# Fitting a nanobody to ribosomal protein bS6

The target is the bacterial small ribosomal subunit protein bS6: MIMKKYELTILFAKDNKEAESATTAILKGLGVKKIKSNSWGVKPLAYPIKKHTEALYIYFEFEADPKTAKELGLKLKLQENIIRSLLVIAE

The binder starts as this 117-residue nanobody: QVQLQESGGGLVEAGGSLRLSCLGSGLFRYIFEVGWFRQAPGKEREFVASIAWYGDDTNYADSVKGRFTISRDNAKNTVYLQMSSLKPEDTAVYYCAGIVAISGDVWGQGTQVTVSS

Predicted structure:
Amino acid sequence: MIMKKYELTILFAKDNKEAESATTAILKGLGVKKIKSNSWGVKPLAYPIKKHTEALYIYFEFEADPKTAKELGLKLKLQENIIRSLLVIAE
Amino acid sequence: QVQLQESGGGLVEAGGSLRLSCLGSGLFRYIFEVGWFRQAPGKEREFVASIAWYGDDTNYADSVKGRFTISRDNAKNTVYLQMSSLKPEDTAVYYCAGIVAISGDVWGQGTQVTVSS
Repeated sequence: MIMKKYELTILFAKDNKEAESATTAILKGLGVKKIKSNSWGVKPLAYPIKKHTEALYIYFEFEADPKTAKELGLKLKLQENIIRSLLVIAE
Repeated sequence: QVQLQESGGGLVEAGGSLRLSCLGSGLFRYIFEVGWFRQAPGKEREFVASIAWYGDDTNYADSVKGRFTISRDNAKNTVYLQMSSLKPEDTAVYYCAGIVAISGDVWGQGTQVTVSS
């Protein structure tokens, strides 16, 4: 099983106080390794996305195999409280 | 550092068509969204259209629905704005903008579109 480093950026509604912990729980439930997270705070958006004019930016790094990363992407699409998410392979 | 560069502007007769391009470079893998805006002299910049870089979401201002189409080519890091049925009211400097995952907004320098009557 080949582990890769991933970066995940999620945009949440500005008032979502449980965003980071809820996402961390999903990551832990999938068994990803070396989770690091950082909140970049609420930032204005150049234009509204799903009627939000600003968003809470939460950033994660972790290690996972590609199959687990694909499963994470599917689980994130089911989360109603996420405005946008972007999962990319780090170098 | 995501960078955006517009091209394809010019002079066109009313009723005509024009395609604008927005070329992305740098750390473009972190882009969420690309949007088009326009600003006519003496007016505030206004939203025209946007497209998610991943997925199928597009949005249009009411004033351009049915006439403008936004699209993308992920292999070329390019977003297009196909403008049809152009009106003198569409005359403006058109800007592309990006919403970037690891930073704030990024803006291009603009391209002039002039629609003659």

Residues are numbered sequentially along each chain, not by an antibody scheme. The target site comprises a sheet bearing Glu7, Thr9, Leu11, Trp40, Arg84, Leu86 and Val88, and a loop bearing Leu45, Ala46, Tyr47 and Ile49. Every structure, gain and loss here is a computational estimate, not a measurement.

We mutate only the binder, comparing each mutant with the parent, the best design so far.

## 1. Tyr30→Trp + Ala101→Leu

In CDR1, Tyr30 hydrogen-bonds to target Glu7; in CDR3, Ala101 rests against target Thr9. Is this mutant a stronger binder than the parent?

No, it is predicted to be weaker, with no dependable binding geometry. Both side chains grow, and either might crowd the sheet.

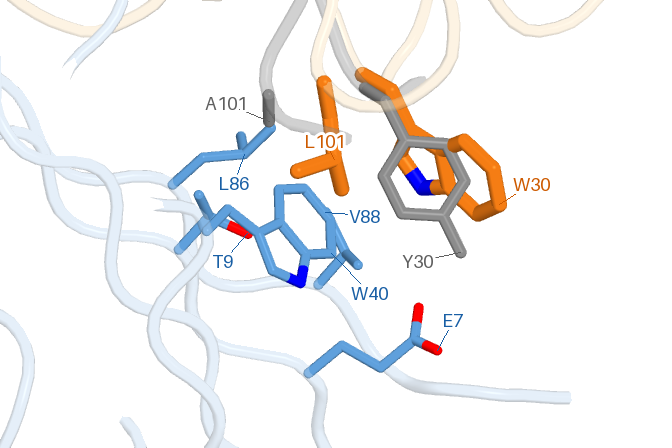
Tyr30→Trp + Ala101→Leu near target Glu7 and Thr9, with old side chains gray, new ones orange and target residues blue. These views use one predicted model apiece and draw its polar contacts as dashes; only those that persist from model to model count as bonds in the text.

## 2. Tyr30→Lys + Ala101→Gly

The same residues, facing target Glu7 and Thr9, change again. Would this pair be worth keeping?

No, predicted binding declines, and the binder's placement is uncertain. Lysine could complement Glu7's charge but sacrifices the ring, while glycine gives up a methyl group; either loss might matter.

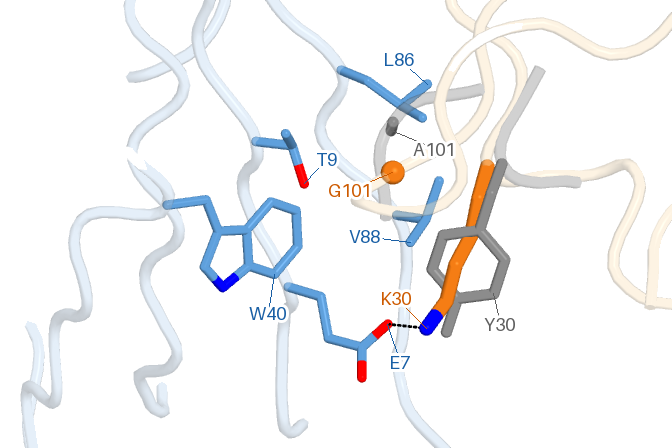
Tyr30→Lys + Ala101→Gly near target Glu7 and Thr9.

## 3. Val34→Phe

Val34, in CDR1, only grazes target Tyr47. Does phenylalanine leave binding better or worse?

Worse, by prediction. No reliable complex emerges, so contacts cannot explain why, though the ring may simply lack room.

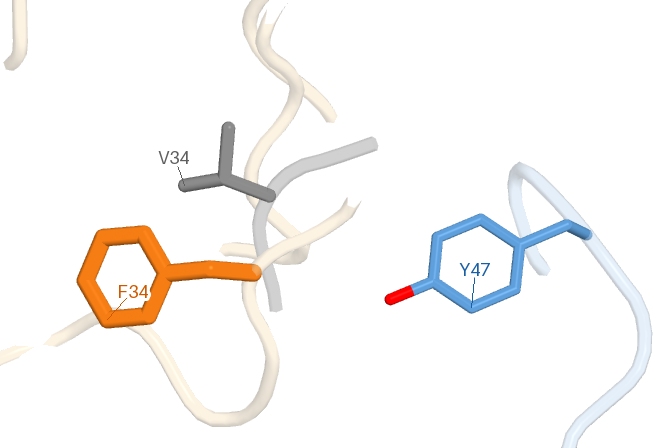
Val34→Phe beside target Tyr47.

## 4. Asp105→Ile

Asp105, in CDR3, lies against target Ala46 and hydrogen-bonds to its backbone. What does isoleucine do to binding?

Computed binding weakens, and the docking is doubtful. Isoleucine's side chain cannot hydrogen-bond, which probably suits exposed backbone poorly.

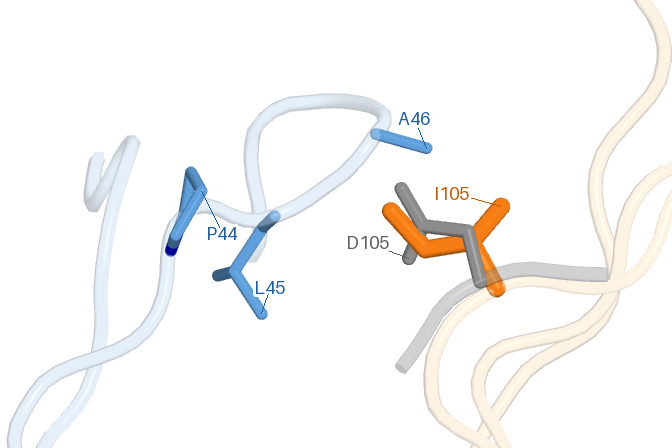
Asp105→Ile beside target Pro44, Leu45 and Ala46.

## 5. Phe32→Leu

Phe32, in CDR1, touches target Thr9, Leu11, Arg84, Ser85 and Leu86. Can leucine be regarded as beneficial?

Yes, it is predicted to help, and it enters the parent. Leu32 contacts just target Leu11 and Leu86. A smaller, flexible hydrocarbon may settle against these leucines more comfortably than a rigid ring, so fewer contacts need not mean a poorer fit.

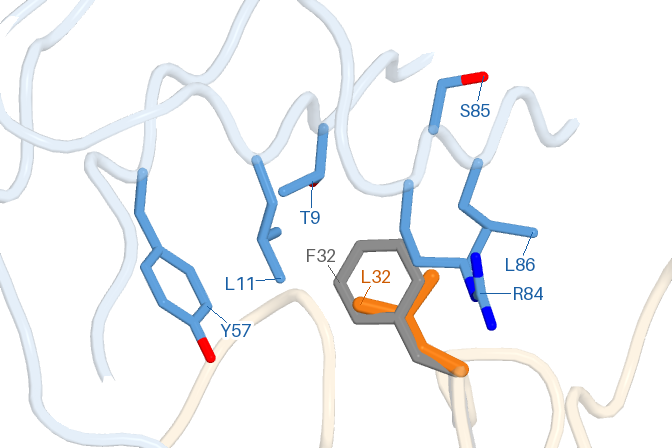
Phe32→Leu among target Thr9, Leu11, Arg84 and Leu86.

## 6. Asp105→Asn

We return to Asp105 and its hydrogen bond to the backbone of target Ala46. Does asparagine weaken or strengthen the grip?

It strengthens the modelled grip, and we keep it. Asn105 hydrogen-bonds to the target backbone at both Pro44 and Ala46 and nestles against Leu45 and Ala46; the binder's Leu32 also reaches target Arg84. An amide can donate as well as accept hydrogen bonds, a likely advantage over both aspartate and isoleucine.

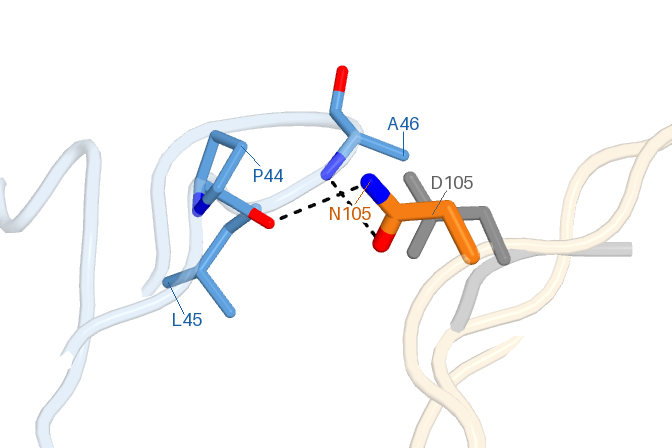
Asp105→Asn beside target Pro44, Leu45 and Ala46.

## 7. Tyr30→Asp

Tyr30 leans on target Glu7 and hydrogen-bonds to it. Is the aspartate mutant a stronger binder?

No, it is predicted to be far weaker, with no trustworthy placement. Aspartate removes the ring and hydroxyl, and its charge probably repels Glu7.

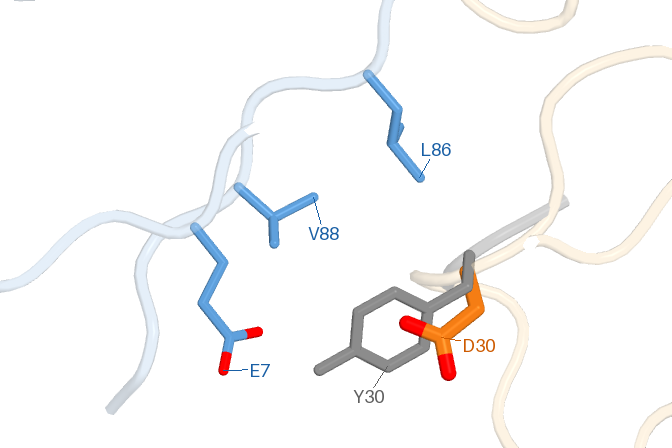
Tyr30→Asp near target Glu7, Leu86 and Val88.

## 8. Ala101→Leu

Ala101 sets its methyl group against target Thr9. Would leucine, on its own, be worth keeping?

No, predicted binding falls sharply, and the complex is poorly defined. Space here is probably tight. This mutation could account for the first mutant's loss, leaving tryptophan at binder position 30 unjudged.

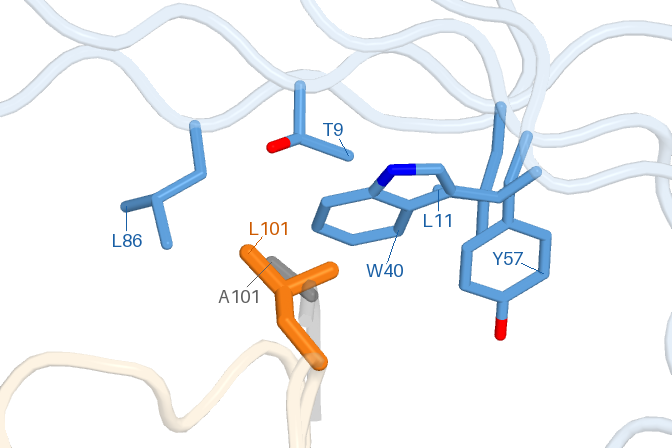
Ala101→Leu near target Thr9, Leu11 and Trp40.

## 9. Ile31→Leu

Ile31, in CDR1, makes only glancing contact with target Leu86. Does its isomer leave binding better or worse?

Far worse, in the computation, with no convincing binding arrangement. The contacts do not explain this; perhaps isoleucine's branching helps shape CDR1.

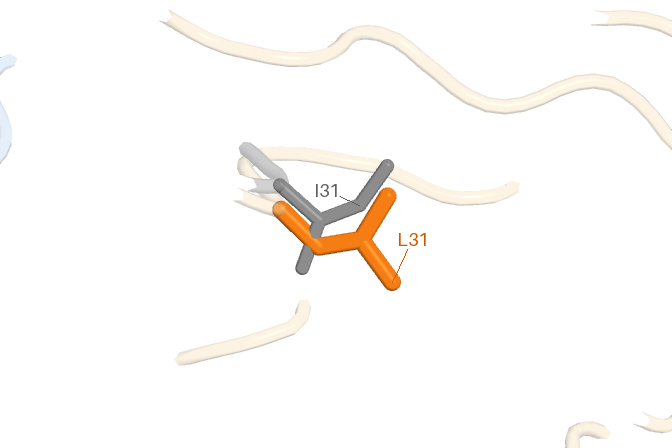
Ile31→Leu, with no target residue close enough to be drawn.

## 10. Glu33→Tyr + Tyr54→Asn

Glu33, in CDR1, forms a salt bridge with target Arg84, hydrogen-bonds to Tyr47 and touches Ile49. Tyr54, in CDR2, rests on target Leu86. What follows from replacing both?

Predicted binding becomes much weaker. Tyr33 contacts target Tyr47, Ile49 and Arg84, while Asn54 leaves Leu86 and hydrogen-bonds to Arg84. That arginine loses its salt bridges to binder positions 33 and 57, and its contact with Leu32. Lost charge pairing is a plausible cause, but we cannot separate the mutations.

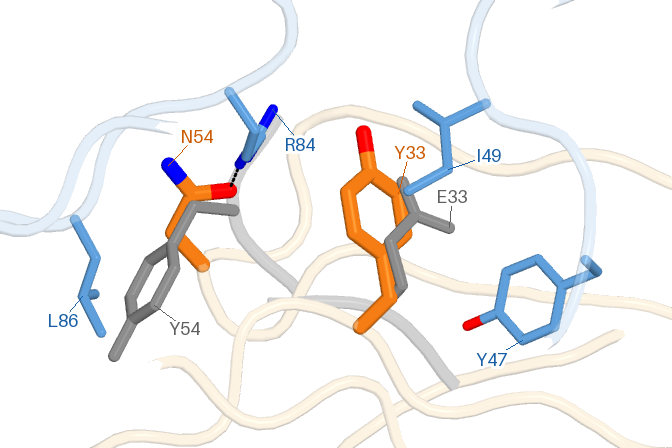
Glu33→Tyr + Tyr54→Asn around target Tyr47, Ile49, Arg84 and Leu86.

## 11. Ala52→Ile + Ala101→Ser

Ala52, in CDR2, scarcely reaches target Arg84, and Ala101 touches target Thr9. Is this pair beneficial?

No, it is computed to be detrimental. Ile52 meets target Arg84, and Ser101 touches Thr9 and Leu86. However, the binder's Leu32 and Asp57 lose their hold on Arg84, and its Val34 loses a backbone hydrogen bond to target Tyr47. These losses may outweigh the gains.

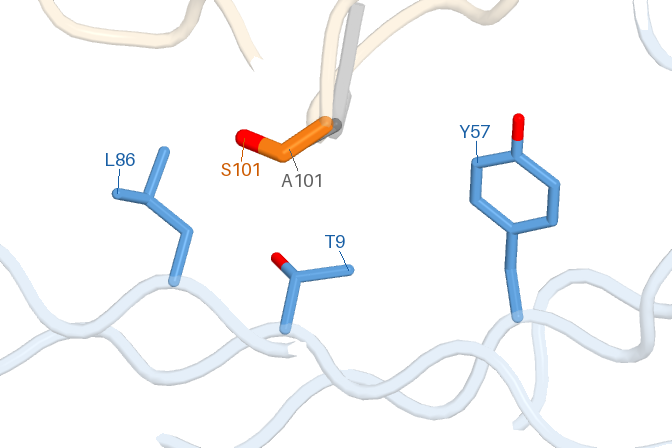
Ala101→Ser near target Thr9, Tyr57 and Leu86.

## 12. Glu33→Asp + Ala52→Ile

Glu33 engages target Tyr47, Ile49 and Arg84, while Ala52 just brushes Arg84. Does this combination weaken or strengthen the grip?

It strengthens the predicted grip, and both mutations join the parent. Asp33 lets go of Ile49 but retains the salt bridge and Tyr47 hydrogen bond, and Ile52 lies against Arg84. The binder's Phe37 gains target Ala46, although its Asp57 loses the bridge to Arg84. A shorter acid and a larger hydrophobic neighbor may fit the arginine well together, but neither can claim the gain alone.

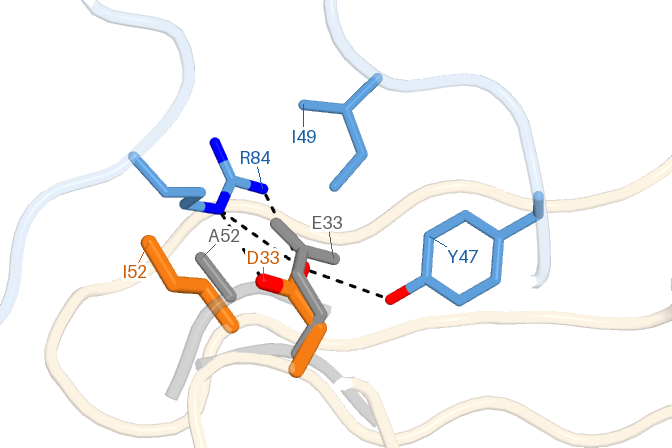
Glu33→Asp + Ala52→Ile around target Tyr47, Ile49 and Arg84.

## 13. Asp33→Gln + Ile52→Tyr

Both residues contact target Arg84, and Asp33 also hydrogen-bonds to target Tyr47. Does this mutant bind more strongly?

No, far more weakly by prediction, and its position on the target is unclear. Glutamine removes the charge and tyrosine adds bulk; either could upset the fit around Arg84.

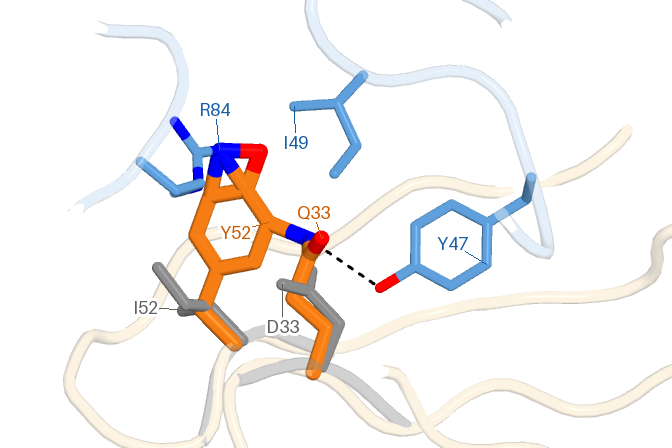
Asp33→Gln + Ile52→Tyr around target Tyr47, Ile49 and Arg84.

## 14. Ser50→Thr

Ser50, in CDR2, sits against target Tyr47. Would threonine be worth keeping?

No, modelled binding declines. Thr50 still touches the target's Tyr47, but the binder's framework Phe47 no longer does. The extra methyl may push the two rings apart.

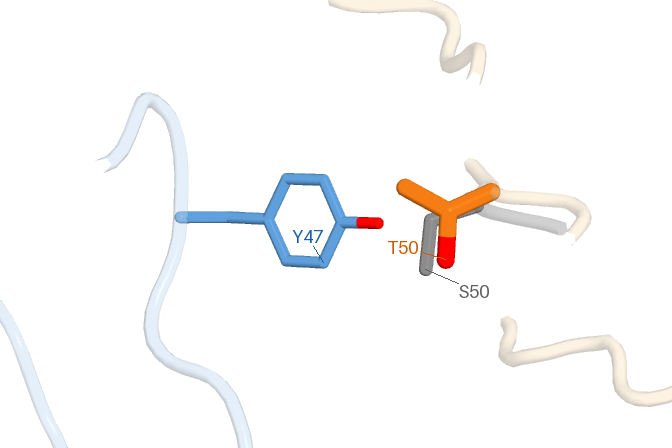
Ser50→Thr beside target Tyr47.

## 15. Ala97→Val

Ala97, in CDR3, lightly brushes target Ala46. Does valine leave binding better or worse?

Better, by prediction, so it is carried forward. Val97 contacts both target Ala46 and Tyr47, although the binder's Asp33 no longer lies against Tyr47. The added methyl groups probably fill spare room beside the loop.

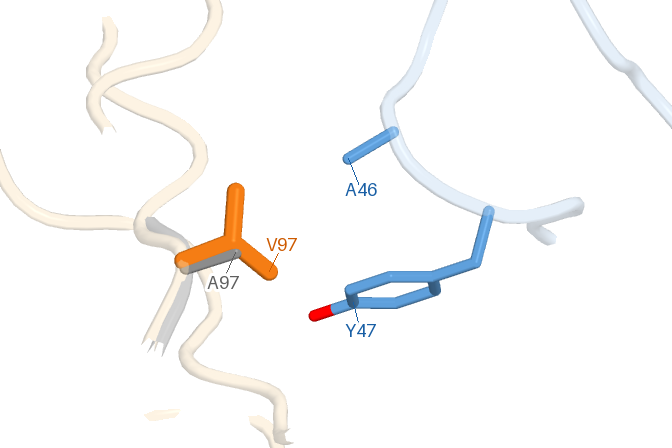
Ala97→Val beside target Ala46 and Tyr47.

## 16. Asp33→Asn

Asp33 forms a salt bridge with target Arg84. What consequence does asparagine have?

Predicted binding weakens. Asn33 hydrogen-bonds to target Tyr47 and Arg84, but the salt bridge is gone. Since the shape hardly changes, charge appears to matter here, consistent with the losses of the tyrosine and glutamine mutants.

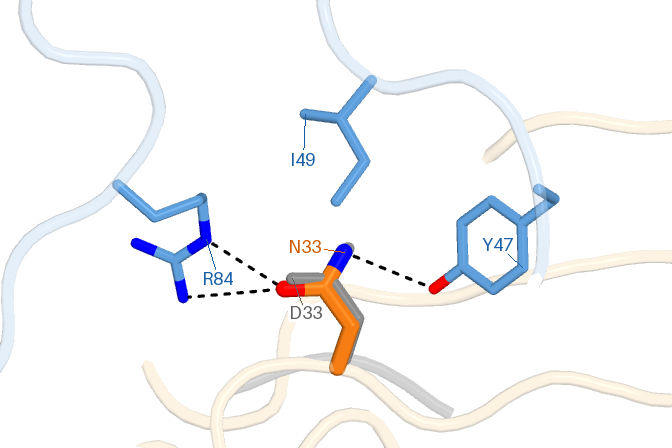
Asp33→Asn near target Tyr47, Ile49 and Arg84.

## What the target wants

The best design is mutant 15, carrying Phe32→Leu + Glu33→Asp + Ala52→Ile + Ala97→Val + Asp105→Asn. It is predicted to bind far better than the start, through a confidently modelled interface.

Its sequence is: QVQLQESGGGLVEAGGSLRLSCLGSGLFRYILDVGWFRQAPGKEREFVASIIWYGDDTNYADSVKGRFTISRDNAKNTVYLQMSSLKPEDTAVYYCVGIVAISGNVWGQGTQVTVSS

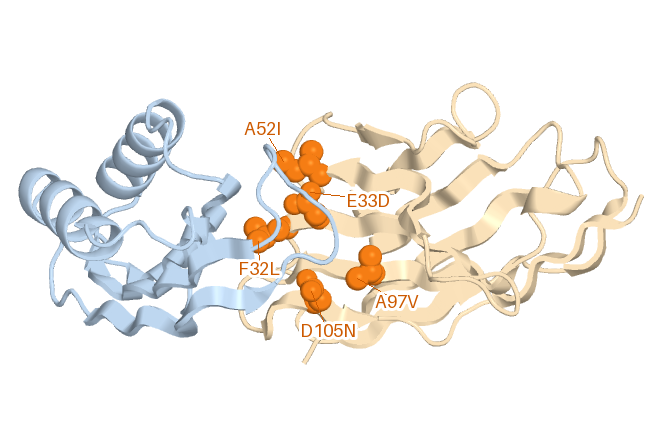
The final complex, with the target pale blue, the binder pale orange and side chains that differ from the start as orange spheres.

On the sheet, the predictions favor binder Tyr30 at target Glu7, Leu32 against target Leu11 and Leu86, and small Ala101 over target Thr9. Target Arg84 prefers an acid at binder position 33, best as Asp33 accompanied by Ile52. The binder's Arg29, Tyr54 and Ile102 add contacts with the target's Ile89 backbone, Leu86 and Trp40, respectively.

At the loop, the predictions favor an amide, Asn105, for the target backbone at Pro44 and Ala46. They also favor surrounding target Tyr47 with the binder's hydrophobic Phe37, Phe47, Val97 and Ile99, alongside a small Ser50.

On the binder, they argue against an acid at 30, a neutral residue at 33, extra bulk at 34, 50 or 101, and a purely hydrophobic side chain at 105. Even the conservative change of Ile31 to leucine is best avoided.